# Fitting a minibinder to a surface-adhesin protein E-like domain

How can a small helical protein hold a surface where acidic side chains lie among oily ones? Charged groups give up water reluctantly, so a binder must offer them partners while covering their nonpolar neighbours. The target posing this problem is a surface-adhesin protein E-like domain-containing protein from Alphaproteobacteria.

Target sequence: MKRIVIGATALLVAAGPAAAENWNAYSRSANNVFMADVDSIASTDGVTSVVIAMVPLRAEAGDYSHSLETYEFQCDRNRWRPAGVVEIGPDGAELDRFPEEGADWEPIRANTQPDFLKQIACDGSRADPPTWPTIRAFIDAGRP

Starting minibinder, 80 residues: DEEIEEIEEALENAESESEILRIFFRSLRDREEARDLVRRYMPRHKLSPELREGLEALLRGDRKEARRILRRLENEDVER

Predicted complex (target, then binder):
């Protein structure tokens, strides 16, 4: 009889190497810039995921608030869905988390925000420079 | 108090319904005083159906639904 201690399944990535980020702006409104972390793009079983940030344009210097959102794509079917949100507060700490499991797949319409993101996540499009190594760097540069 | 005054100033300076909902979404994490602000705000302003839904979700404590509505409002104001 084996005596195997099965530990808690909590997934902690505390001591691994820092993941590189590479933020590419793909959309902008009067109030926000939307950037995709192109180094977050991953594909598994026909689903491509990407992390994006929505960063306020009208917030003060030193306010690091933003939203991190995960979107999933079925690139071959022209479908997308949300797959989680993390709200980041002014000091850069996590305020809220919403997992958004089991969201319905939605069609992507041309010339909409999800279509612009699909071009990056599915089709290999990238922003012209500048791109940003962190959201903090974008904010510290004055939200250009 | 000072925090409520800061919220009221932010609401006065808001230029969109997505900004208004974001201000209340942030403020209402655990504060009953901000709920009173929502209740006073709603009858004094013309609200789209979407903003009304978002504020009502916040009043009932349904932060998940309020966040879904906020995404919809924030995404609809996009320029390429």

Nothing here is measured; every structure and outcome comes from a computational prediction. Each mutant is made from, and compared with, the running best, initially the starting design.

## 1. Mutant R67A

Q: Binder R67, in helix 5, forms salt bridges with target E69 and E87 and lies against V85 and F98. What is the predicted net effect of R67A on binding?

A: A large net loss, so the replacement is dropped. No reliable bound arrangement emerges, probably because alanine supplies neither the charge nor the reach of arginine.

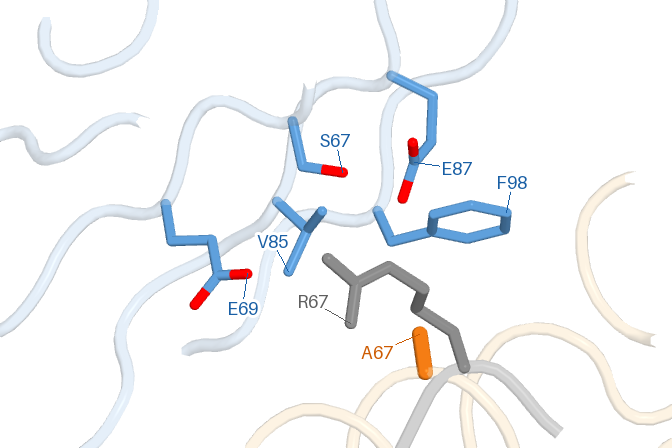
R67A beside target E69, V85, E87 and F98, with the old side chain gray, the new one orange and target residues blue. Throughout, dashed lines are the polar contacts of just the one model drawn; a bond that most other predictions lack is treated as absent in the text.

## 2. Mutant R63Q

Q: Binder R63, a helical turn earlier, pairs with target D96 and rests on F98. Is predicted binding diminished in R63Q?

A: Yes, severely, and the binder cannot be placed with confidence. Glutamine can hydrogen-bond but is neutral, so the missing salt bridge may contribute. R63 stays.

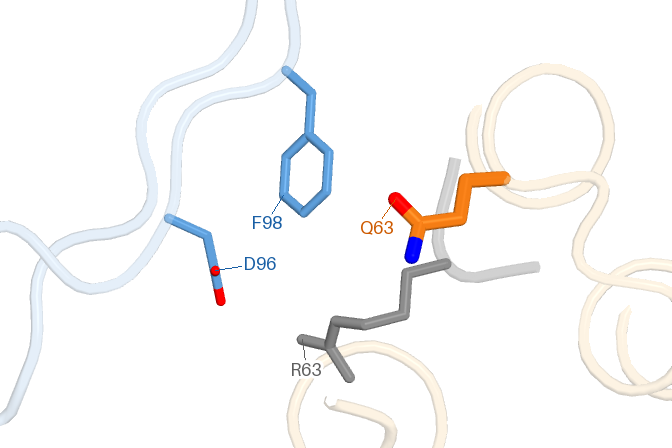
R63Q beside target D96 and F98.

## 3. Mutant L28I/R29K/L37F/R67Y

Q: Binder L28 (helix 2) and L37 (helix 3) make no lasting target contact. Binder R29 (helix 2) pairs with target D96 and hydrogen-bonds to the L95 backbone, while binder R67 bridges target E69 and E87. Would L28I/R29K/L37F/R67Y tighten or loosen the modelled grip?

A: Loosen it greatly; none is kept. Binder K29 retains the backbone bond and Y67 hydrogen-bonds to target E69, but their salt bridges vanish. Lost charge pairing is a plausible cause, though no single replacement can be blamed.

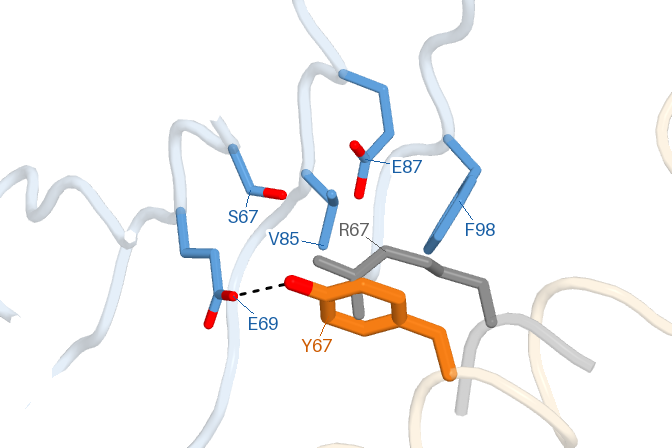
R67Y beside target E69, V85, E87 and F98.

## 4. Mutant E19W

Q: Binder E19, in helix 2, touches target N31 and pairs with R58. How does E19W look for binding?

A: Poor; predicted binding deteriorates sharply, and E19 stays. The complex becomes uncertain, perhaps because tryptophan removes the charge pair and crowds a polar loop.

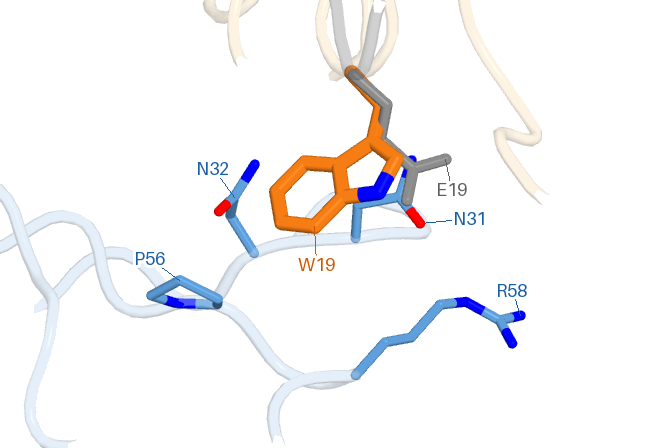
E19W beside target N31, N32, P56 and R58.

## 5. Mutant R63K

Q: Binder R63 meets both target D96 and F98. What is the computed net effect on binding of R63K, which preserves the charge?

A: A large net loss, so arginine remains. Lysine still touches target F98 but misses D96, and binder R29 loses its bond to the target L95 backbone. Charge alone seems insufficient; arginine's longer reach and flat, forked tip probably matter.

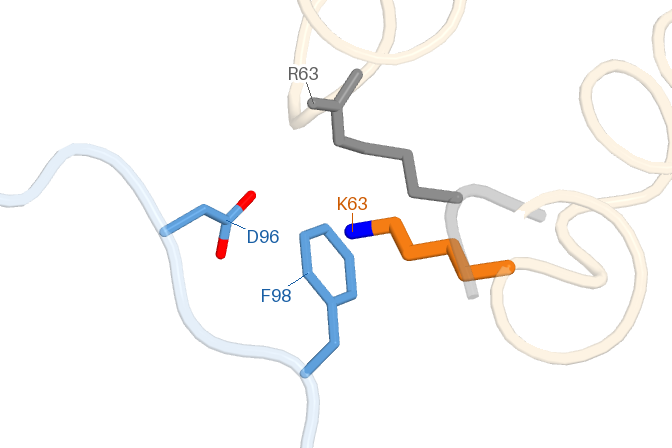
R63K beside target D96 and F98.

## 6. Mutant E15D

Q: Binder E15, in a loop, leans on target R58 and forms a salt bridge with it. Is predicted binding diminished in E15D?

A: No, it is about the same, and the running best stands. Aspartate keeps the salt bridge and hydrogen-bonds to target N31, which may offset its lost packing.

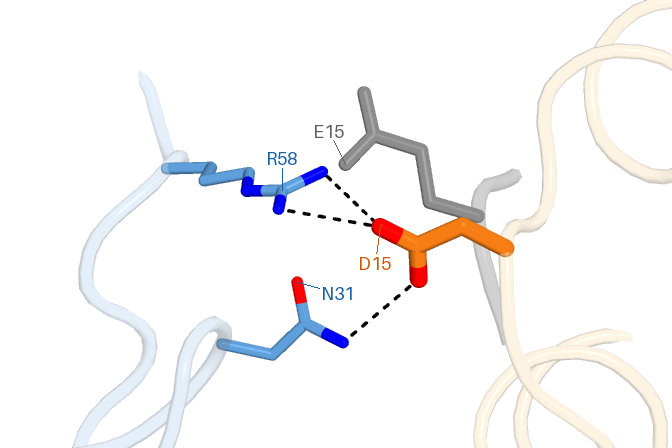
E15D beside target N31 and R58.

## 7. Mutant S16Q/R26Y/R71Y/E74L

Q: Binder loop residue S16 hydrogen-bonds to target N31, and binder R26 (helix 2) grazes target S65 and I88. In helix 5, binder R71 pairs with target E69 and E100, and binder E74 touches target M54. Would S16Q/R26Y/R71Y/E74L tighten or loosen the predicted grip?

A: Loosen it greatly, leaving no dependable pose, and the set is discarded. Removing the charge of binder R71 is one possible cause among these simultaneous changes.

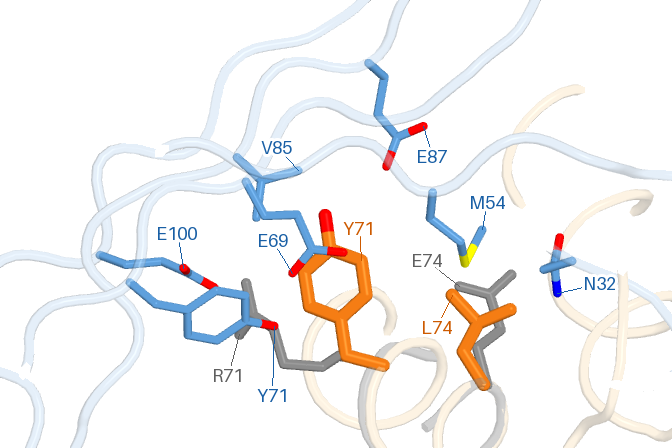
R71Y and E74L laid onto the earlier design's pose, near target M54, E69, Y71 and E100.

## 8. Mutant R26E/R29K/R35A/R67Y

Q: Binder R26 only skims the target, and R35 (helix 3) has no stable contact. Binder R29 pairs with target D96, and binder R67 with target E69 and E87. How does R26E/R29K/R35A/R67Y look for binding?

A: Poor; predicted binding falls steeply, placement is uncertain, and nothing carries forward. A less positive binder may suit this acidic surface badly. Mutant 3 shares R29K/R67Y, which casts suspicion on that pair without isolating it.

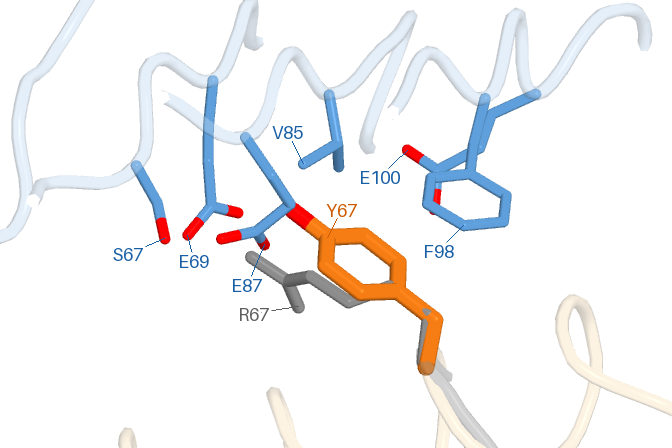
R67Y laid onto the earlier design's pose, near target E69, V85, E87 and F98.

## 9. Mutant R63H

Q: Binder R63 offers charge to target D96 and a packing surface to F98. What net effect on binding is expected from R63H?

A: A large net loss, with no convincing complex, so it is set aside. Histidine is short and mostly neutral, and probably cannot sustain the salt bridge.

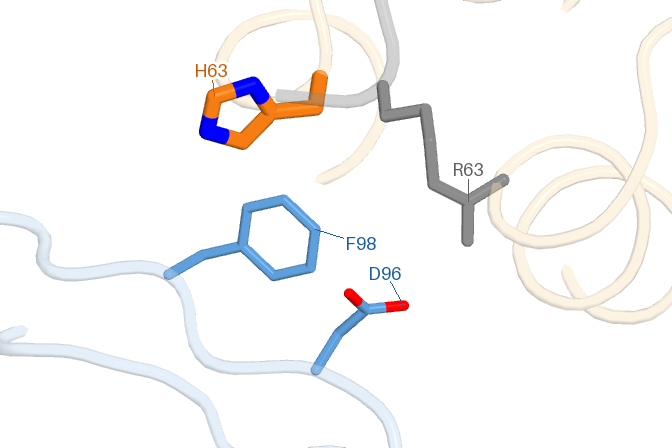
R63H beside target D96 and F98.

## 10. Mutant R29K/R67L/R71A/D77P

Q: Binder R29, R67 and R71 together engage target D96, E69, E87 and E100, while binder D77, in the terminal loop, brushes target S29 and A30. Is modelled binding diminished in R29K/R67L/R71A/D77P?

A: Yes, drastically, and the running best is unchanged. The binder finds no clear placement. Leaving the target's glutamates short of partners is a likely reason, although the replacements' effects cannot be separated.

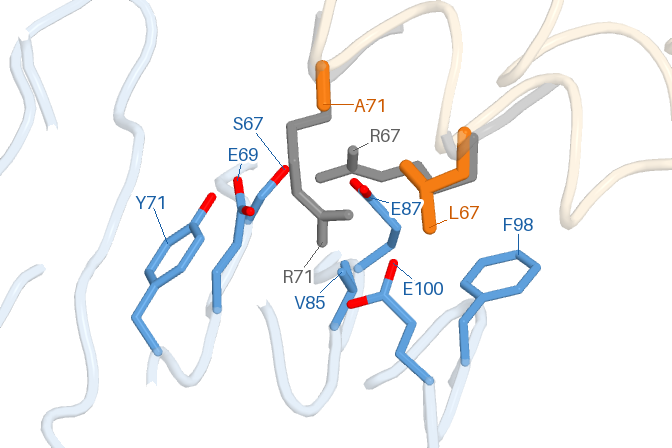
R71A and R67L laid onto the earlier design's pose, near target E69, E87, F98 and E100.

## 11. Mutant R71E

Q: Binder R71 bridges target E69 and E100, hydrogen-bonds to target Y71 and rests against P82. Would R71E tighten or loosen the computed grip?

A: Loosen it greatly, so R71 stays. There is no trustworthy pose to inspect, but an acid facing other acids would presumably be repelled.

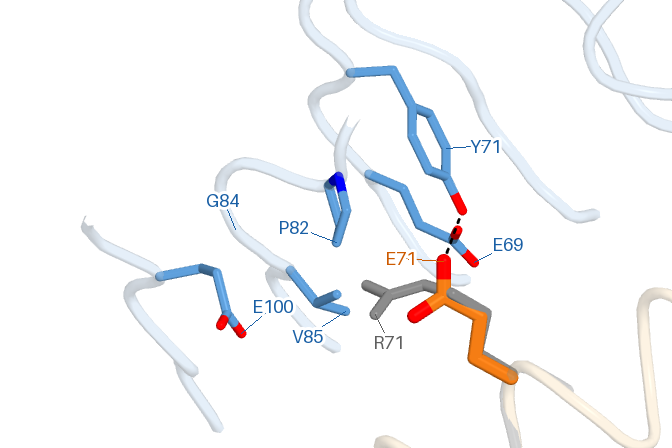
R71E beside target E69, Y71, P82 and E100.

## 12. Mutant R63Y

Q: Binder R63 lies against the ring of target F98 while pairing with D96. How does R63Y look for binding?

A: Poor; predicted binding is far weaker, the pose is unresolved, and tyrosine is rejected. An aromatic ring apparently cannot stand in for arginine's combination of shape and charge.

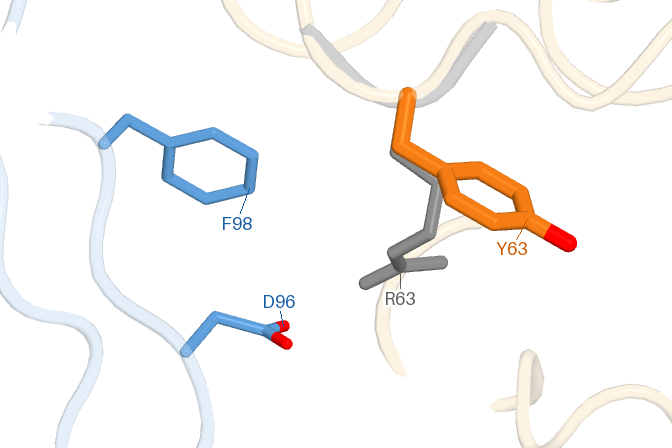
R63Y laid onto the earlier design's pose, near target D96 and F98.

## 13. Mutant S18L

Q: Binder S18, in helix 2, makes only glancing contact with target N31. What is the predicted net effect of S18L on binding?

A: A large net loss, so serine remains. Leucine reaches target M54, but binder E19 loses target N31 and R58, binder R29 loses its backbone bond to target L95, and binder E74 sits near the like-charged target E69. The added bulk may shift the binder off its polar partners.

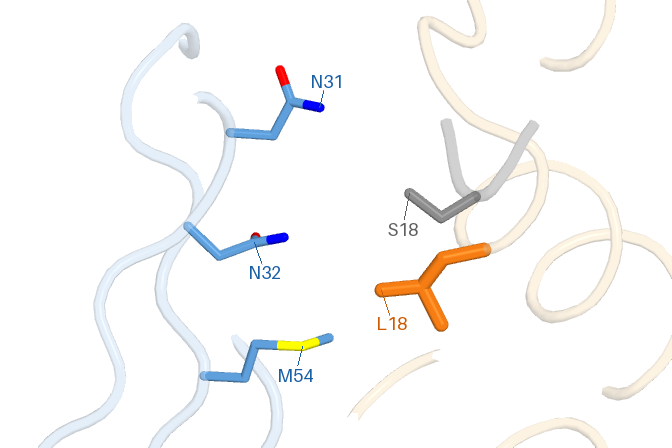
S18L beside target N31, N32 and M54.

## 14. Mutant R80P

Q: Binder R80 ends the chain and rests on F116, in a target helix. Is predicted binding diminished in R80P?

A: No; it is greatly enhanced, and this mutant becomes the running best. Proline keeps the F116 contact and binder V78 now settles against target T112 and F116, although binder R71 loses its hydrogen bond to target Y71. A rigid, nonpolar ring probably steadies the tail on this aromatic patch.

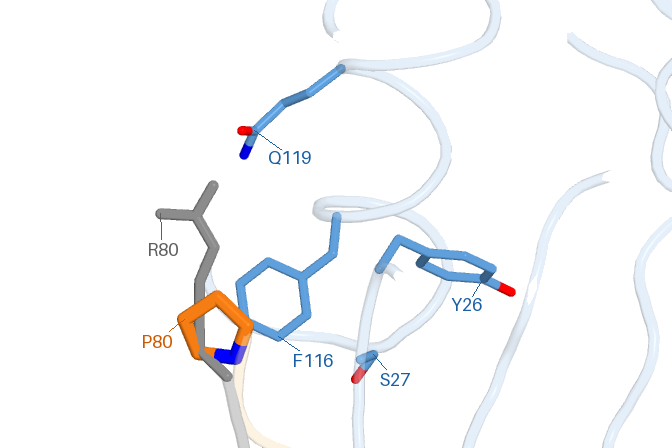
R80P beside target Y26, S27, F116 and Q119.

## 15. Mutant E15L/S16N/K64A/R68K

Q: Binder E15 pairs with target R58, and binder S16 hydrogen-bonds to target N31. In helix 5, binder K64 grazes target F98, while binder R68 has no persistent contact. Would E15L/S16N/K64A/R68K tighten or loosen the modelled grip?

A: Tighten it, and all four join R80P in the running best. Binder L15 lies against target R58 without a salt bridge, and binder N16 keeps the N31 bond. Binder A64 and K68 merely brush target F98 and E100, respectively. Binder R71 regains its bond to target Y71 and packs against it, which may help, but no individual replacement can take the credit.

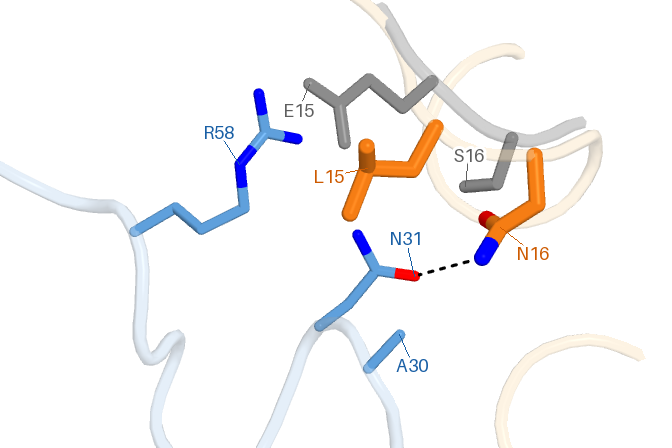
E15L and S16N beside target A30, N31 and R58.

## 16. Mutant L15E/N16S/A64K/P80R

Q: Binder L15, N16 and P80 contact target R58, N31 and F116, respectively, and binder A64 skims target F98. How does L15E/N16S/A64K/P80R look for binding?

A: Poor; predicted binding deteriorates sharply, so these reversions are dropped. Binder E15 recovers its salt bridge and K64 meets target F98, but binder R80 and V78 both lose hold of target F116. Given mutant 14, losing proline probably contributes, though it is not isolated here.

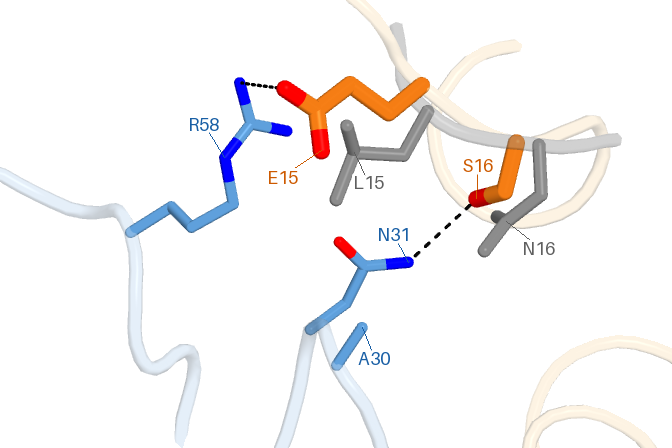
L15E and N16S beside target A30, N31 and R58.

## The resulting design

The overall best is mutant 15, carrying E15L/S16N/K64A/R68K/R80P. Its interface is confidently modelled, and its predicted binding is far better than the starting design's.

Final sequence: DEEIEEIEEALENALNESEILRIFFRSLRDREEARDLVRRYMPRHKLSPELREGLEALLRGDRAEARKILRRLENEDVEP

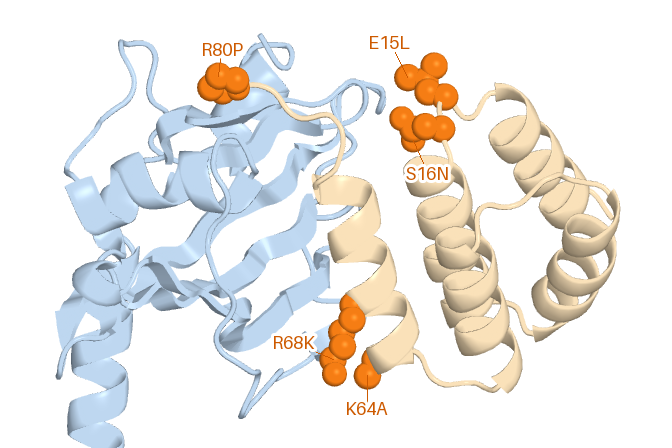
The whole final complex, with the target pale blue, the binder pale orange and side chains that differ from the start as orange spheres.

## What this target wants

The predictions favor a row of arginines along one helix face: binder R63 for target D96 and F98, binder R67 for target E69 and E87, and binder R71 for target E69 and E100. Arginine can pair with acids while covering nonpolar neighbours, and at position 63 even lysine falls short. Binder R22, F25 and R29 add contacts from helix 2, though none is tested alone.

At the edges, the predictions favor binder E19 facing target R58, and a nonpolar tail with V78 and P80 against target F116. Binder position 15 appears tolerant, and either serine or asparagine at 16 can bond to target N31.

They disfavor removing or reversing the central positive charges, and placing bulky nonpolar side chains at binder positions 18 or 19, where the surrounding polar contacts seem worth more than added packing.